The target was an HK97 gp10 family phage protein from a Polyangiaceae bacterium, possibly a single domain of it.

Target sequence: MPIRIPADVPKLVAREKREARVRKAQSDALERTKARAKALERAGAAEPARRALGFARALAKKLALPPGGIRIFVDHRGRCITRAWVMPDGSLYIQHVVQPFAVFNVHVRRKSDLLDKAPAHFIHALAAAIDSREVWKHVRENR

Starting minibinder sequence: MDVEKLRQLMIKHYEEVKDLSEEEKQNEAYKKMVKYLDENPELIFPSQEDNNLIAYYFKLVVESKTEEELKEKLYA

A model of the two together, with the target as the first chain:
């Protein structure tokens, strides 16, 4: 059965197609902007991440750490507590406890583990605590 | 991880918080979950599966309306 299409419908469909393409282009541009911002954030955290992992390796080499490692830093931000241990093998173990009911573990053996799996603000805070020697207060307090 | 000991802790925790508001229960669950994780480092850290179970059990304490409902879900 052939269908007679009203004369204005093809223009309406063409308009919707053009508008859909514009929405997609705007969405794609937003995603590119987010990706650039994330890449800059990651690049800015690279040196702090290197220093944090270097500290962990040096500490483990110099001290005979217990099997469960030693907690060197606690960061409390909003609804999340993030904690870091230096393990006996010189790796970092990072635990995120997120209110109300989430716990995530990140085992950092390489710099990329830290950069890809930990918040940039935590990496900066940990590096700052190492530079300022605040990590020793955490070590002394966390038996 | 000794799951039965964790279940008993949840039942005890429920009795301690059951009369609090939901917001207060969430805050207490969070504090207790952090404390539990701190007190059990001997496992070199729980696996992600163990962490998920721990978080789920603390969620059950907040969400359960009766101790019997909690027990049913802990032992499901």
């Amino acid at each position: 059965m052939p269908i007679r299409i009203p004369a204005d419908v093809p223009k309406l469909v063409a308009r919707e197609k053009r508008e859909a393409r514009v929405r997609k282009a705007q969405s794609d541009a937003l995603e590119r902007t987010k990706a650039r911002a994330k890449a800059l954030e990651r690049a800015g955290a690279a040196e702090p991440a290197r220093r944090a992992l270097g500290f962990a390796r040096a500490l483990a080499k110099k001290l005979a750490l217990p099997p469960g490692g030693i907690r060197i830093f606690v960061d409390h931000r909003g609804r999340c507590i993030t904690r870091a241990w230096v393990m006996p093998d010189g790796s970092l173990y990072i635990q995120h406890v997120v209110q109300p009911f989430a716990v995530f573990n990140v085992h950092v053996r390489r710099k990329s583990d830290l950069l890809d799996k930990a918040p940039a603000h935590f990496i900066h805070a940990l590096a700052a605590a190492i530079d300022s020697r605040e990590v020793w207060k955490h070590v002394r307090e966390n038996r | 991880m000794d799951v039965e000991k964790l279940r008993q802790l949840m039942i005890k925790h429920y009795e301690e918080v059951k009369d609090l508001s939901e917001e207060e229960k969430q805050n207490e669950a969070y504090k207790k979950m952090v404390k539990y994780l701190d007190e059990n480092p001997e496992l070199i850290f729980p696996s992600q599966e163990d962490n998920n179970l721990i978080a789920y059990y603390f969620k059950l304490v907040v969400e359960s309306k009766t101790e019997e409902e909690l027990k049913e879900k802990l032992y499901a």

All structures and binding effects described here were predicted by computation, and none is an experimental finding.

## Candidate 1: V62I

V62I lowered predicted affinity relative to the starting design, which remained the reference. The mutation added a methylene group in binder helix 4. Neither sequence could be placed reliably on the target, so no contact explained the difference.

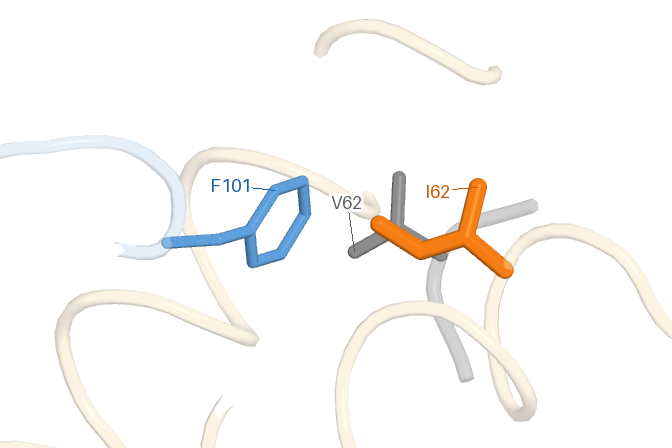
V62I near target F101, with the old side chain in gray, the new one in orange and target residues in blue. Dashes in these pictures mark polar contacts in a single prediction; the discussion ignores those that don't recur across predictions.

## Candidate 2: D38Q/P46V/Q48K

Against the reference, D38Q/P46V/Q48K was predicted to lose on binding. It removed a negative charge from binder helix 2, replaced a loop proline and added a positive charge to helix 4. The binding mode stayed uncertain, and the mutations were dropped.

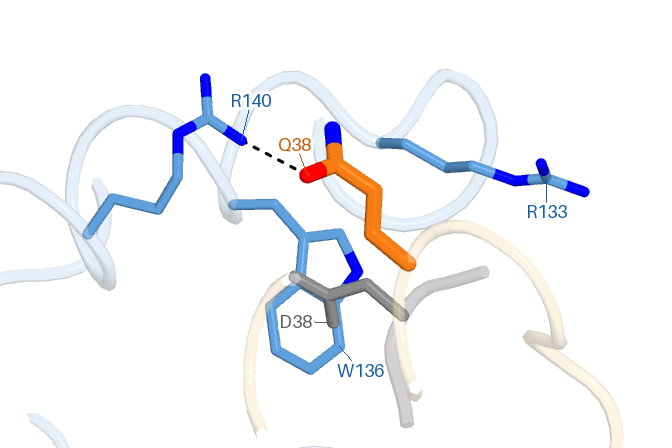
D38Q with target R133, W136 and R140, the old binder superposed on the new pose.

## Candidate 3: Y30R/M33R

Y30R/M33R loosened the binder's modelled hold on the target. Two largely nonpolar side chains on binder helix 2 became long and positively charged, but without a dependable pose before or after, the loss could not be traced to contacts.

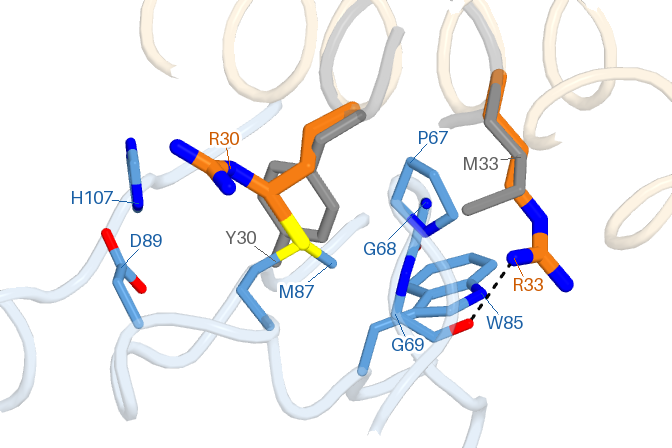
Y30R/M33R with target residues including W85, M87 and D89, the old binder superposed on the new pose.

## Candidate 4: Y30F/Y57F/K59R

The Y30F/Y57F/K59R variant was predicted to be a far better binder and became the reference. A defined interface now appeared. F30, on binder helix 2, lay against target I81, V97, V98 and Q99. On helix 4, R59 rested against target F101, while F57 made no lasting contact.

Removing the tyrosine hydroxyl may have suited the mostly nonpolar patch under position 30, and arginine offers a flat guanidinium group that can lie against an aromatic ring. The three mutations arrived together, however, so none could be credited alone.

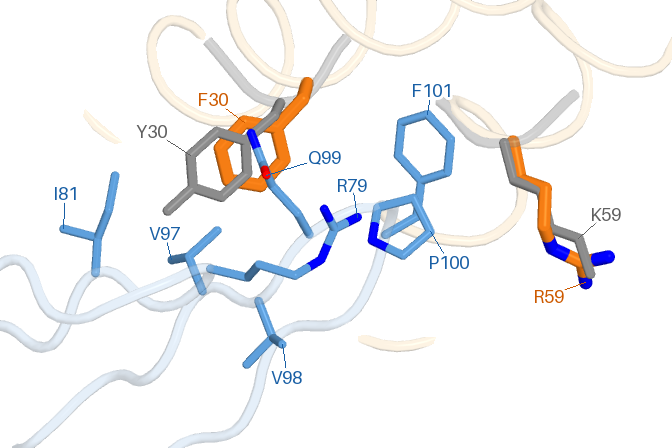
Y30F and K59R with target R79, I81 and V97 through F101.

## Candidate 5: Q48F/N51V

With Q48F/N51V, predicted binding was much worse. In the reference, Q48 on binder helix 4 hydrogen-bonded to the backbone of target V103 and touched F104, while binder N51 lay against V103. The variant had no reliable pose. Neither new side chain can form hydrogen bonds, which suggested that this stretch of target strand needed a polar partner.

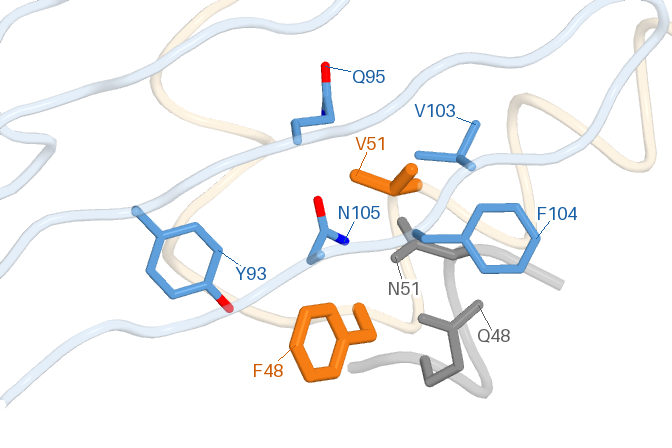
Q48F/N51V with target Y93, Q95, V103, F104 and N105.

## Candidate 6: M10D/F45L

Predicted affinity improved with M10D/F45L, and both mutations were carried forward. Position 10, in binder helix 1, had no steady contact in either form. On helix 3, F45 had touched target G68, W85, M87 and Y93, whereas L45 touched M87, Y93 and H107.

Binder Q48 gained a hydrogen bond to the backbone of target N105, and binder N51 also bonded to N105. Meanwhile, binder I44 left target W85 and binder P46 lost its backbone bond to N105. The smaller leucine may have let helix 4 settle against the strand, although a contribution from M10D could not be excluded.

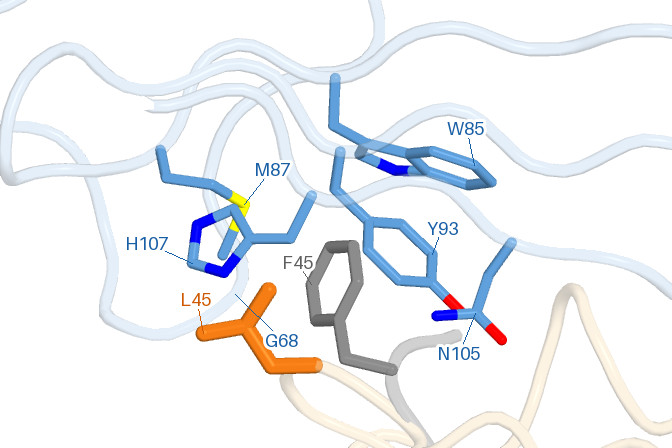
F45L with target G68, W85, M87, Y93, N105 and H107.

## Candidate 7: D38L

D38L was predicted to lose heavily to the reference. D38, on binder helix 2, had formed salt bridges with target R71 and R83. Leucine is similar in size but cannot pair with these positive charges, and the variant had no trustworthy pose. The charge pairing therefore appeared to anchor the complex.

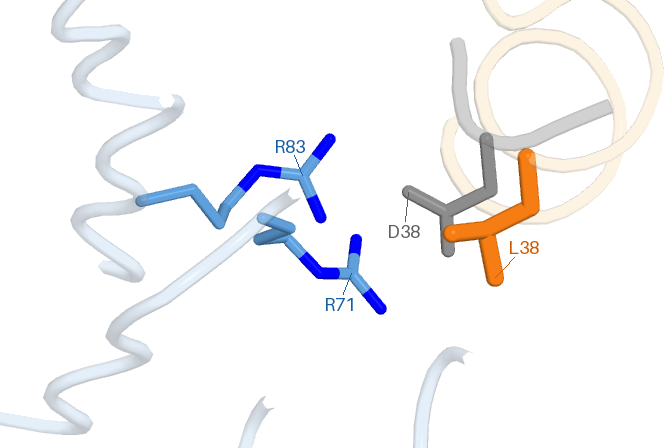
D38L with target R71 and R83, the variant superposed on the earlier design's pose.

## Candidate 8: F30A

F30A greatly loosened the computed hold on the target. The binder's F30 ring had covered target I81, V97, V98, Q99 and P100, and with alanine the binder could no longer be placed with confidence. A methyl group was presumably too small to bury this broad patch.

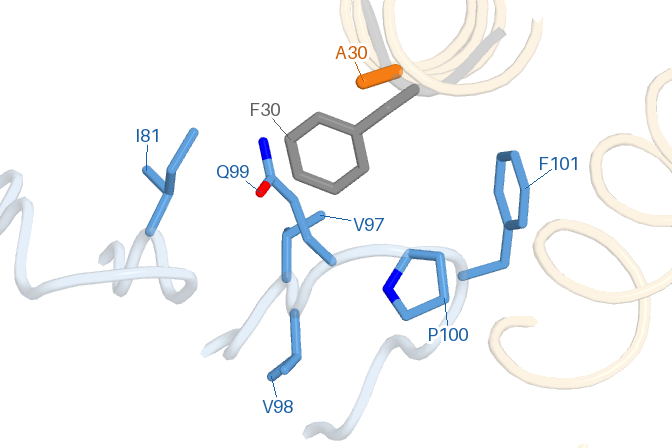
F30A with target I81 and V97 through F101, the variant superposed on the earlier design's pose.

## Candidate 9: Q48R

The Q48R variant was expected to be a worse binder than the reference. Binder Q48 had hydrogen-bonded to the backbones of target V103 and N105, and had also engaged N105 through its own backbone. R48 kept no stable contact, and binder N51 lost its bond to N105 as well. The glutamine amide both donates and accepts hydrogen bonds, which probably matched the exposed backbone better than the longer, donor-only arginine side chain.

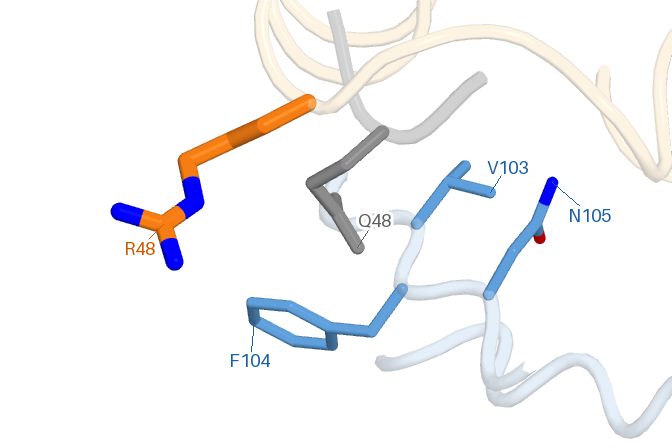
Q48R with target V103, F104 and N105.

## Candidate 10: F58A

With F58A, predicted binding was far weaker. F58, on binder helix 4, had packed against target F101, which alanine only grazed. Helix 2 contacts also shifted: binder Q26, M33 and L37 lost target F101, V103 and V97, respectively. New contacts from binder N27 to target Q99, V34 to V97 and I44 to W85 did not compensate. The ring thus seemed both to cover F101 and to help position the neighbouring helix.

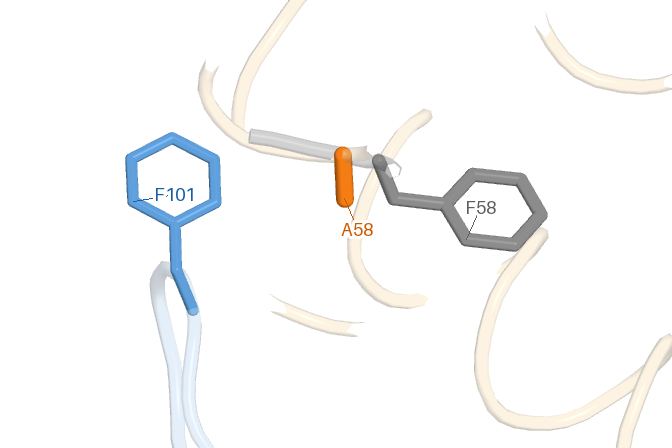
F58A with target F101.

## Candidate 11: A29M/D38N/F58M

Predicted affinity was severely compromised by A29M/D38N/F58M, and no reliable pose remained. Binder A29 and F58 had both touched target F101, so the methionines may have crowded one side of its ring while removing an aromatic partner from another. Asparagine at binder position 38 kept the shape of aspartate but lacked the charge that paired with target R71 and R83. These effects could not be separated.

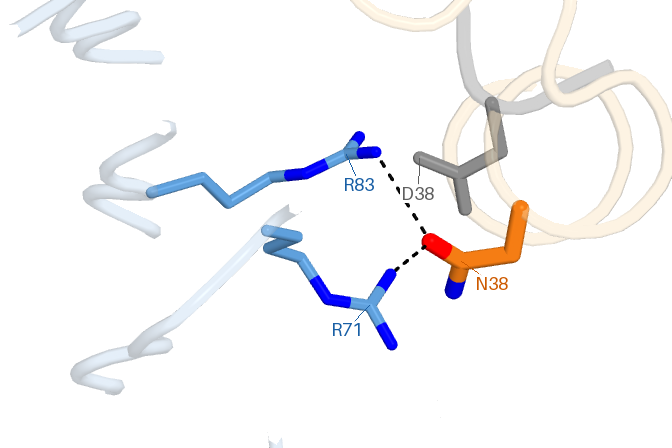
D38N with target R71 and R83.

## Candidate 12: L53I

L53I was predicted to win on binding and became the reference. Neither leucine nor isoleucine at this position in binder helix 4 made steady contact with the target, so the interface did not explain the gain. An effect on the binder's internal packing was one possibility.

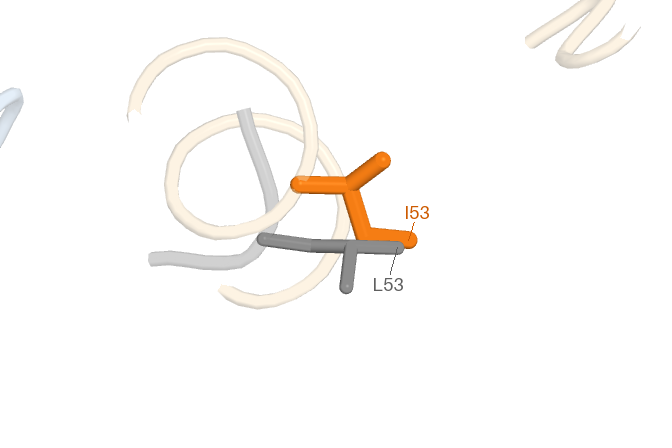
L53I, with no target residue close enough to be drawn.

## Candidate 13: M33L/L45F

M33L/L45F made the modelled hold much looser. On binder helix 2, M33 had touched target F101 and V103, whereas L33 touched V97 and V103. Binder L45 had by now settled against target W85, M87, Y93 and Q95, with a backbone hydrogen bond to N105. F45 reached G68 but gave up Q95 and that bond.

Binder P46 bonded to target N105 instead and left Y93, while binder Q48 lost its bond to the N105 backbone and N51 its bond to N105. This reversed the hydrogen-bond changes of candidate 6 and pointed toward the phenylalanine, though M33L may have shared the cost.

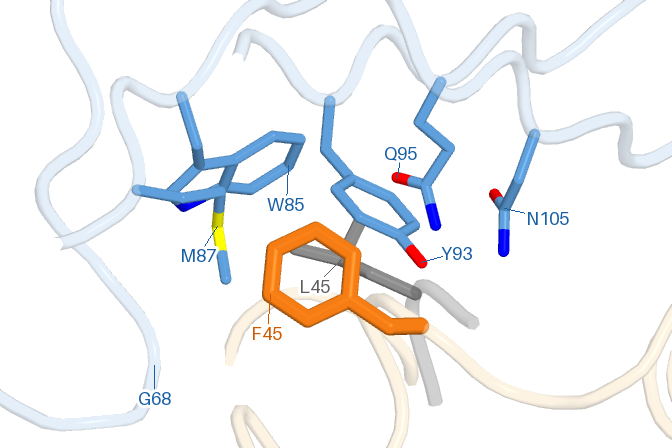
L45F with target G68, W85, M87, Y93, Q95 and N105.

## Candidate 14: L45I

The L45I variant was predicted to be a far worse binder than the reference. Isoleucine still touched target W85, M87 and Y93 but lost Q95, and the backbone bond to N105 passed to binder P46, which left Y93. Binder V34 gained a contact with target I81. Since isoleucine differs from leucine only in branching closer to the backbone, the site appeared to select for shape as well as hydrophobicity.

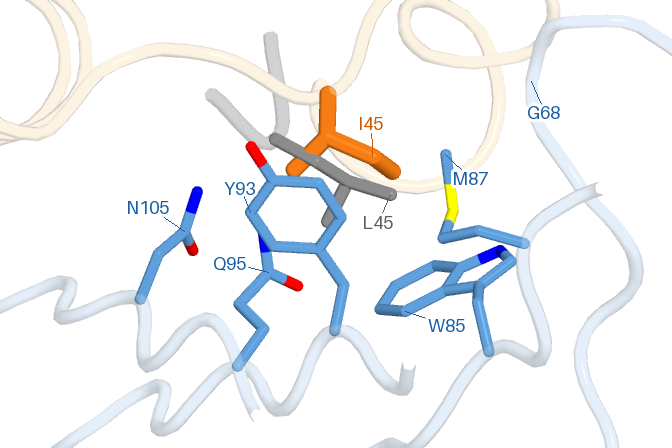
L45I with target G68, W85, M87, Y93, Q95 and N105.

## Candidate 15: E42D/L45H/R59L

With E42D/L45H/R59L, predicted binding fell sharply. On binder helix 3, the shorter D42 lost the contact E42 had made with target P67. H45 hydrogen-bonded to the backbone of target G68 and touched W85, M87 and Y93, but lost Q95 and the bond to N105, while binder P46 left Y93. Binder L59 still touched target F101. A polar ring may have fitted the leucine site poorly, but its share of the loss was not isolated.

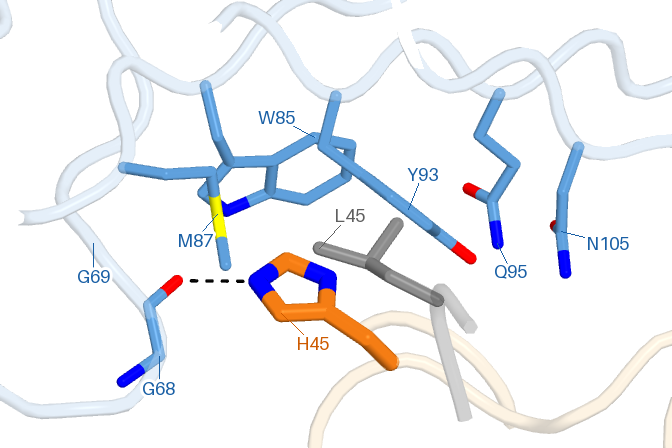
L45H with target residues including G68, W85, M87, Y93 and Q95.

## Candidate 16: L45N/F58A

L45N/F58A was predicted to fall far behind the reference. Binder N45 hydrogen-bonded to target Y93 but lost W85, M87, Q95 and N105, as might be expected of a small polar group at a largely nonpolar site. Binder A58 scarcely reached target F101, and helix 2 contacts shifted much as in candidate 10. Because F58A had been very costly alone, the effect of L45N remained uncertain.

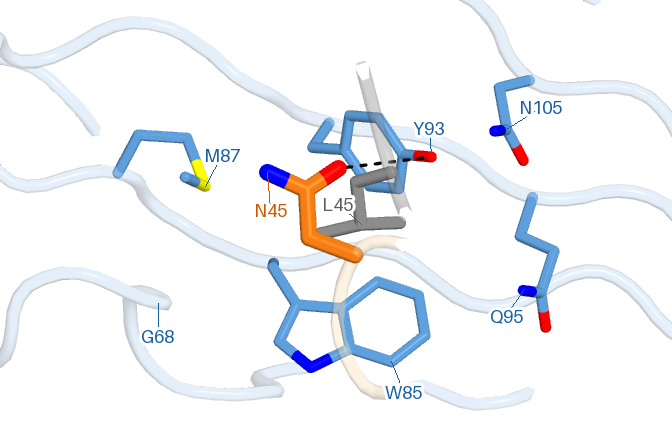
L45N with target G68, W85, M87, Y93, Q95 and N105.

## Candidate 17: L37F/N51L

L37F/N51L greatly weakened the computed hold and left no dependable pose. L37, on binder helix 2, had packed against target V97 and V103, and binder N51 had touched V103 while hydrogen-bonding to N105. Phenylalanine may have been too bulky for the valine surface, and leucine could not supply the hydrogen bond. Either could have accounted for the loss.

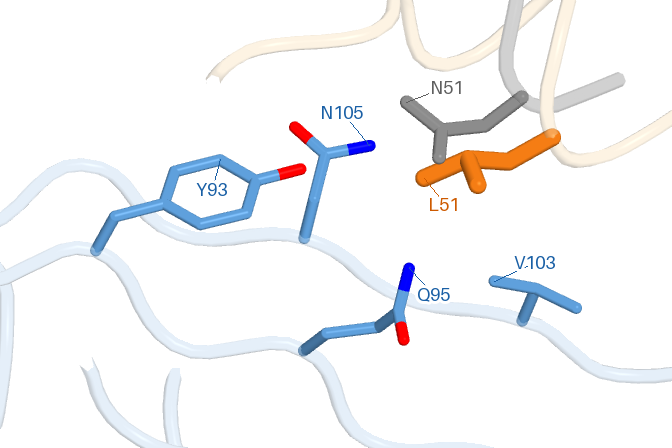
N51L with target Y93, Q95, V103 and N105.

## Candidate 18: E42R/F58D

The E42R/F58D variant was expected to be a much worse binder, and it adopted a different pose. Binder E42 and F58 had touched target P67 and F101, respectively, but neither replacement kept a steady contact. Aspartate is a poor substitute for a ring against F101, and the charge reversal at position 42 may also have disfavored this arginine-rich target.

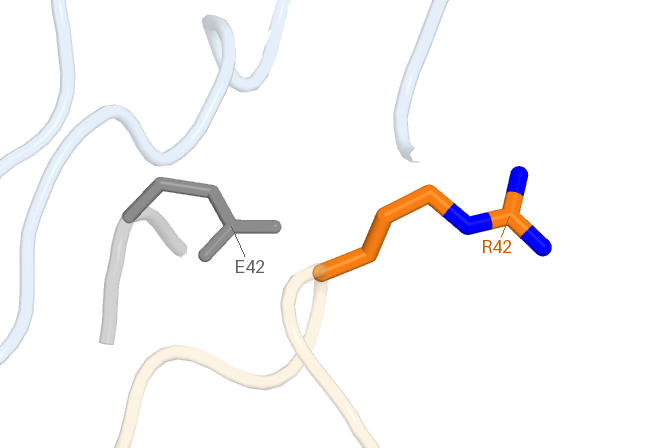
E42R, the old binder superposed on the new pose, with no target residue close enough to be drawn.

## Candidate 19: Q26E/L37F/R59K

With Q26E/L37F/R59K, predicted binding was far worse. On binder helix 2, E26 only brushed target P100 and F101, against which Q26 had packed, and F37 kept V103 but lost V97. Binder K59 still touched target F101, and binder V34 gained I81. A charge beside the nonpolar loop and extra bulk over the valines were both plausible causes, but neither was tested alone.

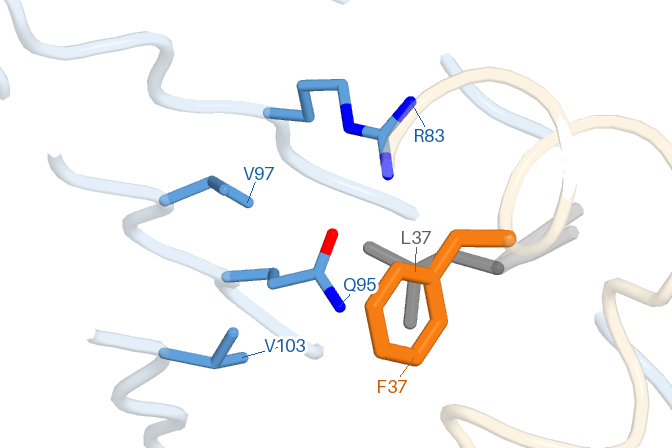
L37F with target R83, Q95, V97 and V103.

## The final design and the target's preferences

The best design overall was candidate 12, which carried M10D/Y30F/F45L/L53I/Y57F/K59R. It was predicted to bind far better than the starting design, through a confidently modelled interface.

Final sequence: MDVEKLRQLDIKHYEEVKDLSEEEKQNEAFKKMVKYLDENPELILPSQEDNNIIAYFFRLVVESKTEEELKEKLYA

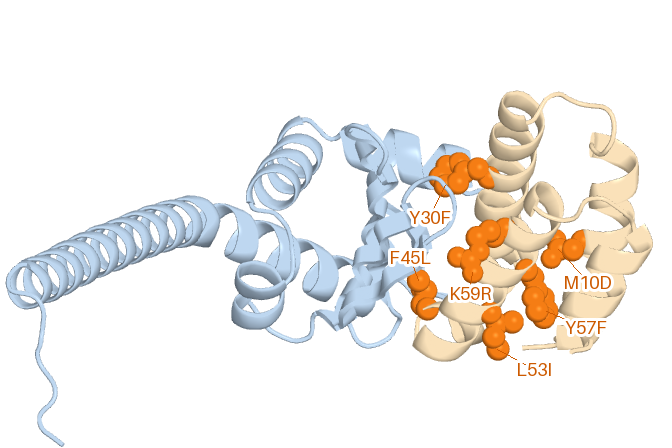
The final complex, with the target in pale blue, the binder in pale orange and the side chains that differ from the start as orange spheres.

The predictions favored broad nonpolar cover of the target's strands and its Q99–F101 loop. Binder F30 spanned target I81 and V97 through P100, while binder F58 packed against target F101, supported by binder Q26, A29, M33, A55, R59 and V62. Alanine at either aromatic position was very costly. Binder M33 and L37 covered target V103, with L37 also reaching V97, and both variants containing L37F fared poorly, albeit alongside other mutations.

At target W85, M87, Y93 and Q95, the predictions favored leucine at binder position 45, flanked by binder P41, E42 and P46. Even isoleucine was a poor replacement, and aromatic or polar residues appeared only in combinations that did worse.

The favored polar contacts were a carboxylate at binder position 38, facing target R71 and R83, and amides at binder positions 48 and 51, hydrogen-bonding along target V103 to N105. The models thus argued against removing that charge, replacing those amides with hydrophobic residues, or putting arginine at position 48.